Scientist: How does a small helical binder cover a patch of aromatic and aliphatic side chains while accommodating the charges around it? That is the problem posed by this site on a Fido domain-containing protein from Gluconobacter oxydans.

The target sequence is: MLEKSDLAPELYDNYIHYLKNISEIPYDGDRPFLSCEDVLDAHYLIGNHFLKKGEGMGGFGPKDFGLLSSAVARQLTSVGGMYVYDDMWEIASSLIFGLVNDHPFHDANKRTAFLSSVFLC

The starting minibinder, our first baseline, is: MRRSLSSSERREYAEDLIEDSIDYFDAIDGEEGISDNPSYLVALVQLRVVERALKASGGKSKALRKQRRKIRRKLERMVREARRQ

Computed backbone of the complex, before any changes:
Amino acid sequence: MLEKSDLAPELYDNYIHYLKNISEIPYDGDRPFLSCEDVLDAHYLIGNHFLKKGEGMGGFGPKDFGLLSSAVARQLTSVGGMYVYDDMWEIASSLIFGLVNDHPFHDANKRTAFLSSVFLC
Amino acid sequence: MRRSLSSSERREYAEDLIEDSIDYFDAIDGEEGISDNPSYLVALVQLRVVERALKASGGKSKALRKQRRKIRRKLERMVREARRQ
Repeated sequence: MLEKSDLAPELYDNYIHYLKNISEIPYDGDRPFLSCEDVLDAHYLIGNHFLKKGEGMGGFGPKDFGLLSSAVARQLTSVGGMYVYDDMWEIASSLIFGLVNDHPFHDANKRTAFLSSVFLC
Repeated sequence: MRRSLSSSERREYAEDLIEDSIDYFDAIDGEEGISDNPSYLVALVQLRVVERALKASGGKSKALRKQRRKIRRKLERMVREARRQ
């Protein structure tokens, strides 16, 4: 979770609004895993960077919470009780696929996928 | 297993990564076969992890420099293949 000092004041209020609306994917195991909150944190850090540079972002934040949850859930894809993705790079690829192709955010889906995956690794 | 990053560390790391990756995202902007390719983005993540480790080592690790070169060639190959189509 980002702190108030991590974001510009106007962006922080927007972040908190969307953070309250996330439906998290339950996971309490030891696998490398990024939650919806972790992805949202990456997304808002990107937005803050561009705001500090004086660059606007058209439409900001989640477009569809269901798509965000679905992208995050790809990391835990299983068949016959066994995870499909076994190593860190496969897990990251599953998340990137969902973010890049399904566009859960209004903007910066590729940059969000990149930064989130770096946090995973 | 890498330790969890603090909020401050995540913020600093994000700023460095966004700035360092601008050229890579600009190079693929508008390239449909690359910009939506998850394999390209995974390779870019791998490159940034290696580059950060090299910076932490003062650039002195032969193994890390070899890994960086290998990943860069993989990225270049993917761009060439996408443009050929």

Colleague: The binder's first and third helices lie against the target's Leu45, Ile96, Phe114 and Val118, with Asp6, His49 and Lys110 offering polar partners. Every structure and binding outcome here is a prediction from a modelled interface, not a measurement.

Scientist: How does p.Val42Leu change affinity for the target?

Colleague: Predicted affinity stays about the same. This third-helix side chain trades contact with the target's Ser93 for Ile96, a more hydrophobic partner, but a few contacts elsewhere disappear. The baseline keeps valine.

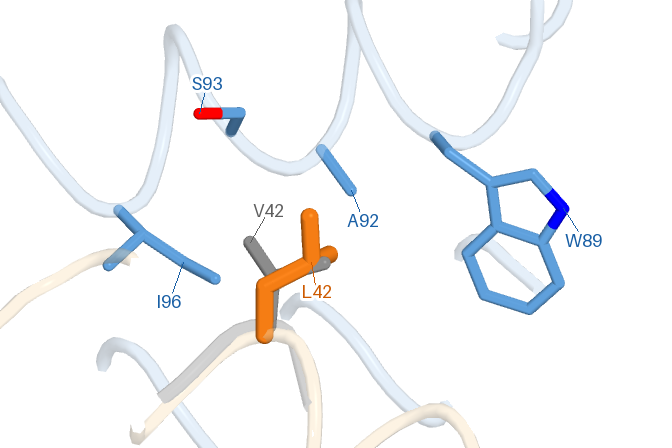
The p.Val42Leu site with target Trp89, Ala92, Ser93 and Ile96, showing the old side chain in gray, the new in orange and target residues in blue. Here and below, any dashes link polar atoms that lie close in one sampled model; the text counts only contacts that most of the models share.

Scientist: What would you expect p.Arg48Glu to do to binding?

Colleague: It probably strengthens it greatly. Arginine here on the third helix touches the target's Phe114; glutamate touches both Phe114 and Val118, and the binder's Tyr24 also settles against Phe114. No new salt bridge appears, so the shorter side chain may simply fit better. This mutant becomes the baseline.

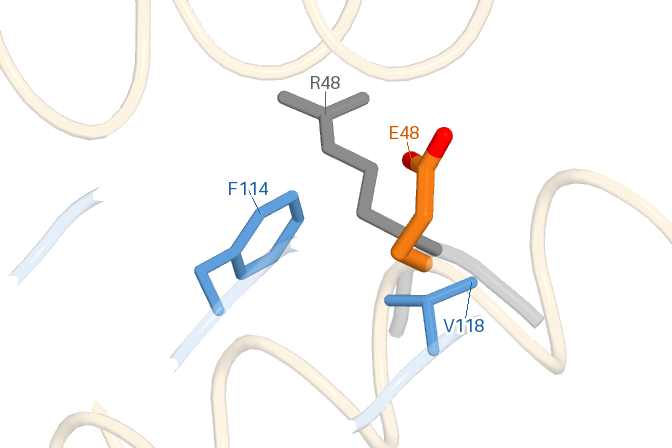
The p.Arg48Glu site with target Phe114 and Val118.

Scientist: What does p.Arg2Tyr do to the strength of the complex?

Colleague: The model says it strengthens it. Arginine in this N-terminal loop has no lasting partner, whereas tyrosine meets the target's Phe119, plausibly burying more aromatic surface. The binder's Arg3 also gains a salt bridge to target Asp38. Tyr2 is carried forward.

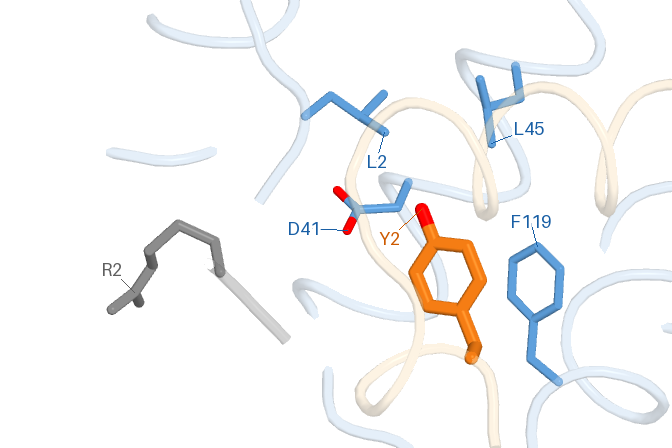
The p.Arg2Tyr site, with the old binder laid onto the new pose, near target Leu2, Asp41, Leu45 and Phe119.

Scientist: How does p.Tyr24Arg affect affinity?

Colleague: It probably lowers it sharply. Both side chains reach from the first helix to the target's Phe114, but a flexible cation may cover that ring less well than tyrosine does. The binder's Glu15 and Glu19 also lose contact with target His49. Tyrosine stays.

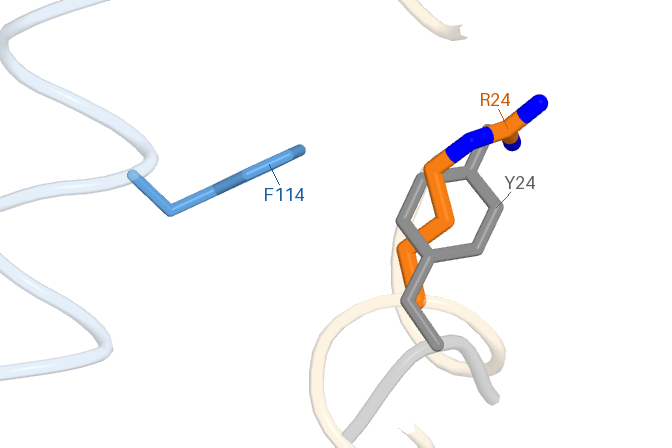
The p.Tyr24Arg site with target Phe114.

Scientist: What would you expect from p.Ser7Tyr?

Colleague: Probably weaker binding. Serine, early in the first helix, only grazes the target's Glu3 and Asp6; tyrosine rests against both and hydrogen-bonds to Asp6. Elsewhere, the salt bridge from binder Asp36 to target Lys110 disappears, which may outweigh the local gain. The baseline is unchanged.

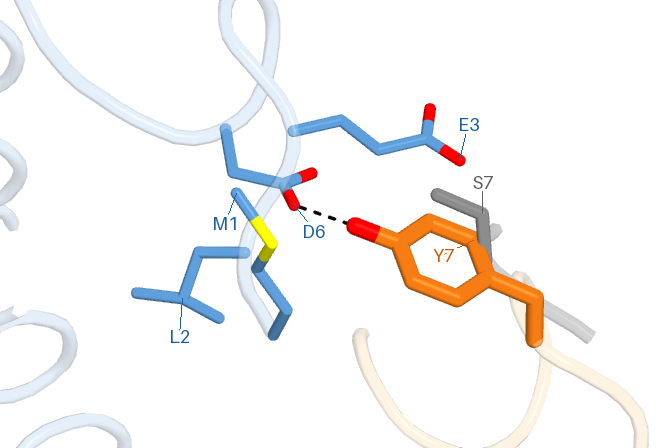
The p.Ser7Tyr site with target Met1, Leu2, Glu3 and Asp6.

Scientist: What does p.Arg11His do to the complex?

Colleague: Nothing notable to its predicted strength. This first-helix arginine forms a salt bridge with the target's Asp6 and a hydrogen bond to the Ser5 backbone. Histidine merely leans on Asp6, suggesting those polar bonds add little, perhaps because water competes for them. The baseline retains arginine.

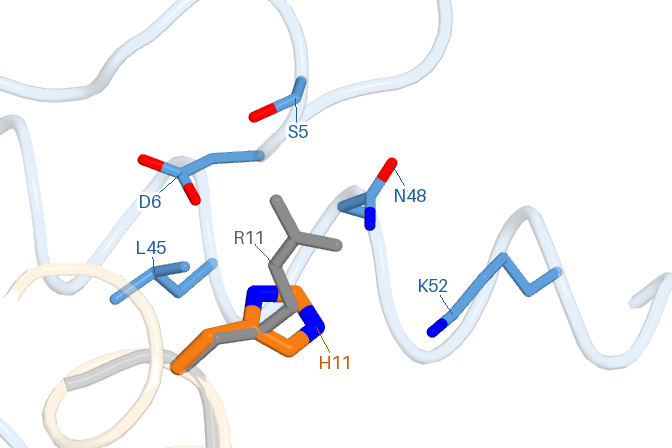
The p.Arg11His site with target Ser5, Asp6, Leu45, Asn48 and Lys52.

Scientist: How does p.Ser35Trp change affinity?

Colleague: Predicted affinity falls steeply. Serine on the second helix hydrogen-bonds to the target's Lys110. Tryptophan still touches the lysine but loses that bond, and its bulk may shift the binder, whose Ile18 comes away from target Leu45. Serine remains.

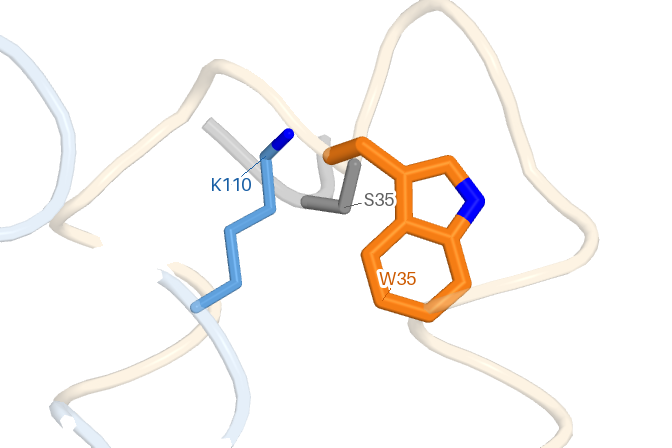
The p.Ser35Trp site with target Lys110.

Scientist: What would you expect p.Val42Met and p.Glu48Tyr to do together?

Colleague: Probably weaken binding a great deal. Methionine extends beyond the target's Ser93 to Trp89, Ala92 and Ile96, while tyrosine keeps glutamate's partners, Phe114 and Val118. Two larger side chains might crowd the third helix, but the contacts don't explain the loss or single out either mutation. Neither is kept.

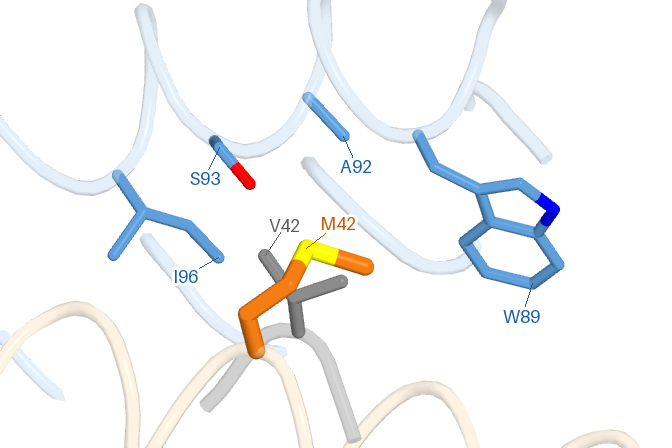
The p.Val42Met site with target Trp89, Ala92, Ser93 and Ile96.

Scientist: What does p.Glu19Ser do to the strength of the complex?

Colleague: It weakens it markedly in the model. Glutamate on the first helix lies against the target's His49, which serine appears too short to reach. The binder's Glu15 also loses its hydrogen bond to that histidine, so this edge of the interface may loosen. Glu19 stays.

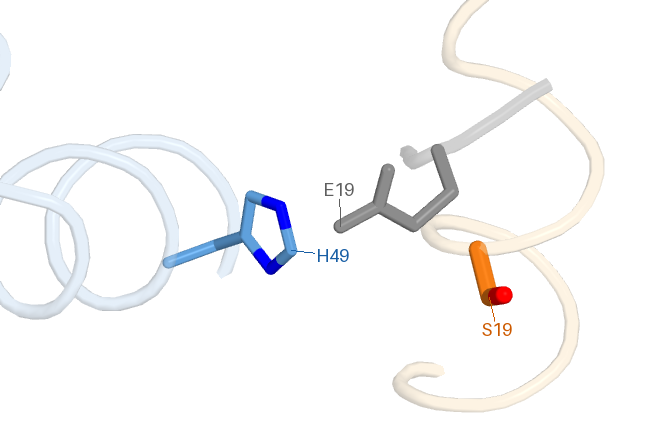
The p.Glu19Ser site with target His49.

Scientist: How does p.Asp36Glu affect affinity?

Colleague: It probably leaves it about the same. Aspartate on the second helix touches the target's Val100 and forms a salt bridge with Lys110. The longer glutamate touches both without the bridge, so that ion pair seems dispensable here. The baseline keeps aspartate.

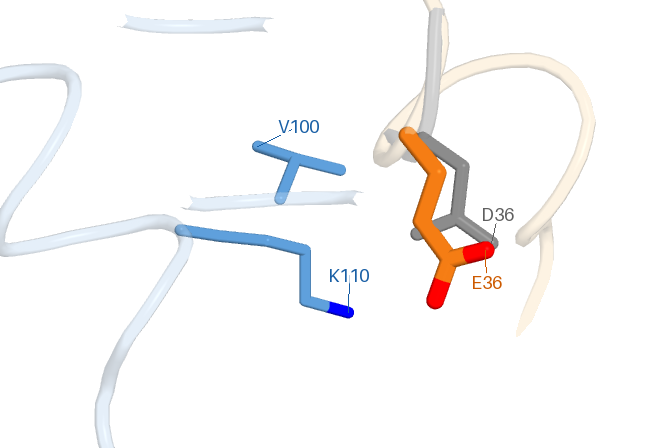
The p.Asp36Glu site with target Val100 and Lys110.

Scientist: What would you expect from p.Leu17Ala with p.Val42Leu?

Colleague: Probably stronger binding. Leu17 on the first helix contacts the target's Leu115, Val118 and Phe119, whereas alanine only brushes Phe114 and Leu115. The binder's Tyr13 moves onto Val118, and position 42 exchanges target Ser93 for Trp89 and Ile96. Trimming one helix while enlarging the other may seat them better. Leu42 alone made little difference on an earlier baseline, but Ala17 never appears alone, so the credit belongs to the pair. Both enter the baseline.

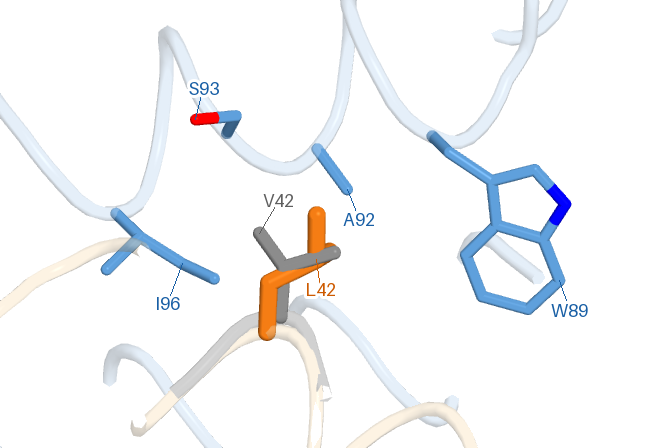
The p.Val42Leu site with target Trp89, Ala92, Ser93 and Ile96.

Scientist: What does p.Ser35Ala do to the complex?

Colleague: Its predicted strength hardly changes. Alanine touches the target's Lys110 without serine's hydrogen bond, and the binder's Glu32 loses its salt bridge to that lysine. Tryptophan also lacked the hydrogen bond, so size now looks the likelier reason for its penalty. Serine is retained.

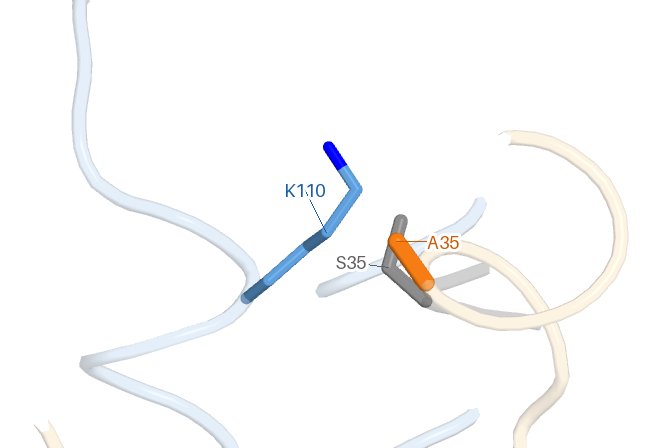
The p.Ser35Ala site with target Lys110.

Scientist: How do p.Arg11Val and p.Leu44Phe change affinity?

Colleague: Together they probably lower it substantially. Valine replaces the salt bridge to the target's Asp6 with simple contact on Asp6 and Leu45. Phenylalanine on the third helix meets target Phe114, as leucine does, but the binder's Tyr24 loses its place there. Crowding around Phe114 is plausible, though neither mutation is isolated. Both are dropped.

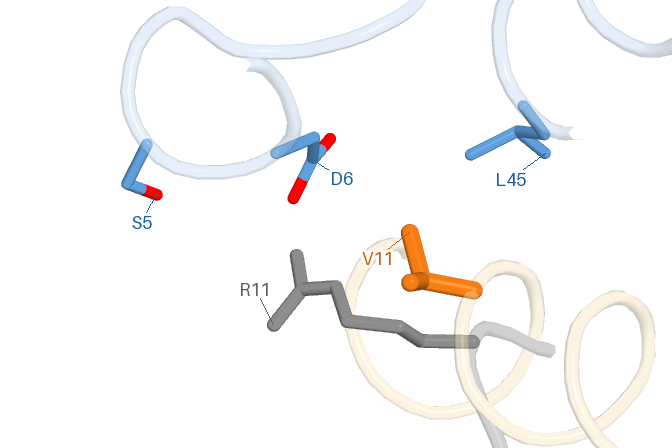
The p.Arg11Val site with target Ser5, Asp6 and Leu45.

Scientist: What would you expect p.Ala14Ser and p.Ile18Ala to do to binding?

Colleague: Probably weaken it. On the first helix, serine keeps alanine's contact with the target's Phe119 but brings a hydroxyl to a nonpolar surface. Ile18 spans target Leu45, Ile46, His49 and Leu115, while alanine reaches only His49. Either change could contribute, and new polar bonds from the binder's Glu15 and Glu19 apparently cannot compensate. The baseline stands.

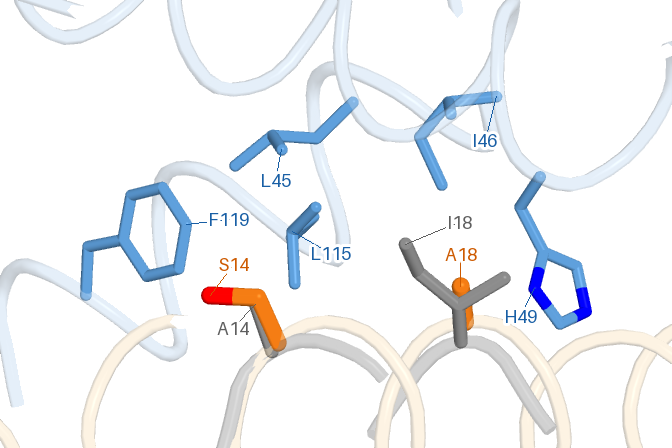
The p.Ile18Ala and p.Ala14Ser sites with target Leu45, Ile46, His49, Leu115 and Phe119.

Scientist: What do p.Glu32Pro and p.Glu48Asp do to the strength of the complex?

Colleague: They are predicted to weaken it greatly. Proline removes a salt bridge to the target's Lys110 and could distort the second helix. Aspartate keeps glutamate's charge and its contact with target Phe114 but no longer reaches Val118. Their effects cannot be separated, and both glutamates stay.

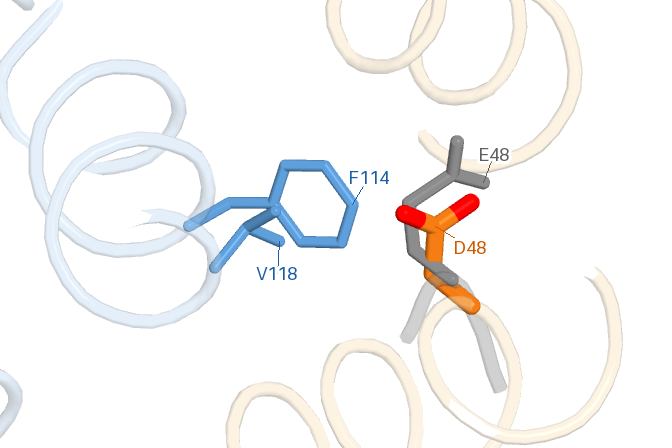
The p.Glu48Asp site with target Phe114 and Val118.

Scientist: How does p.Arg11Thr affect affinity?

Colleague: It probably makes little difference. Threonine only skims the target's Asp6, giving up arginine's salt bridge. As with histidine, that suggests the bridge contributes little. Arginine remains in the baseline.

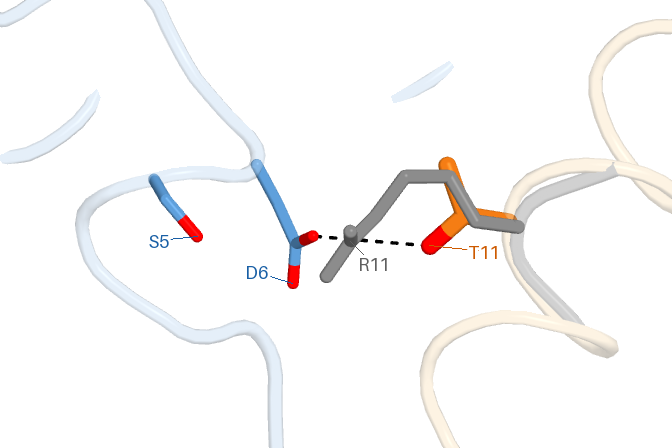
The p.Arg11Thr site with target Ser5 and Asp6.

Scientist: What would you expect from p.Tyr24Val?

Colleague: Probably much weaker binding. Valine still touches the target's Phe114, but the binder's Tyr13 and Ala14 lose target Val118 and Phe119. Since both arginine and a small hydrophobic residue fare badly, tyrosine's broad ring may be what holds the first helix in position. Tyr24 stays.

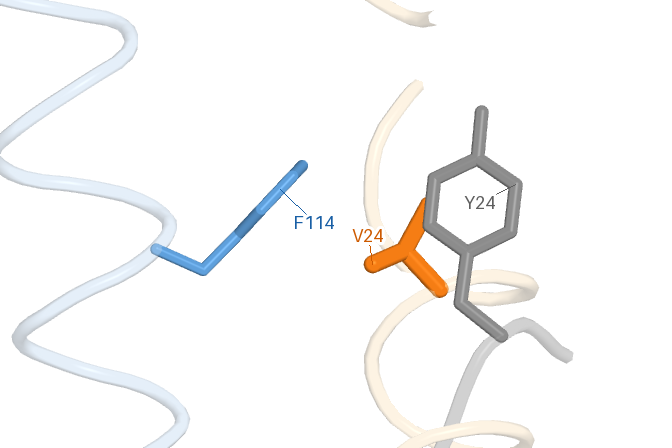
The p.Tyr24Val site with target Phe114.

Scientist: What do p.Arg3Met and p.Val45Tyr do to the complex?

Colleague: They weaken it considerably in the model. In the N-terminal loop, methionine loses arginine's hydrogen bond to the backbone of target Phe33. On the third helix, valine sits against the target's Phe114, Ser117 and Val118; tyrosine leaves Phe114 and extends to Trp89, Ala92 and Cys121. The lost bond, the added bulk or both could be responsible. Neither is adopted.

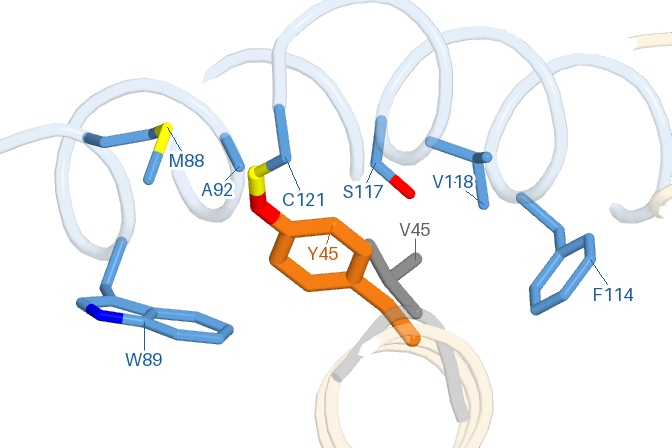
The p.Val45Tyr site with target Met88, Trp89, Ala92, Phe114, Ser117, Val118 and Cys121.

Scientist: Which design comes out best overall?

Colleague: The one carrying p.Arg2Tyr, p.Leu17Ala, p.Val42Leu and p.Arg48Glu. Its interface is modelled with confidence, and it is predicted to bind far better than the starting design.

Its sequence is: MYRSLSSSERREYAEDAIEDSIDYFDAIDGEEGISDNPSYLLALVQLEVVERALKASGGKSKALRKQRRKIRRKLERMVREARRQ

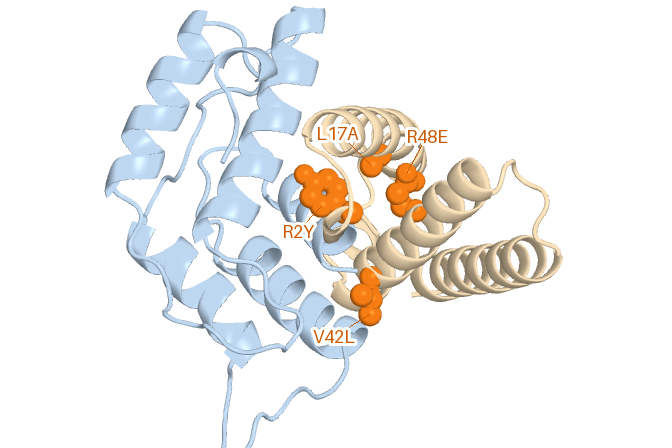
The final complex, with the target pale blue, the binder pale orange and the side chains that differ from the start as orange spheres.

Scientist: So what does this target want from a binder?

Colleague: The predictions favor a close fit around the target's Phe114 and Val118, supplied by the binder's Tyr24, Phe25, Leu44, Val45 and Glu48. They prefer an aromatic ring at binder position 24 and glutamate over arginine at 48. Around that core, they favor Tyr2 against target Phe119, and a small Ala17 paired with Leu42, which reaches target Trp89 and Ile96. They also support keeping Glu19 and, less certainly, Ala14 and the broad hydrophobic contact of Ile18.

The salt bridges to the target's Asp6 and Lys110 look more negotiable, since binder position 11 tolerates histidine or threonine and 36 tolerates glutamate. Position 35 appears to need a small side chain, so avoid bulk there, and avoid tyrosine at 7. Be wary of larger rings at 44, 45 and 48, although each appears only alongside another mutation. On this surface, the predictions favor side chains that fit alongside their neighbors over those that merely touch more of the target.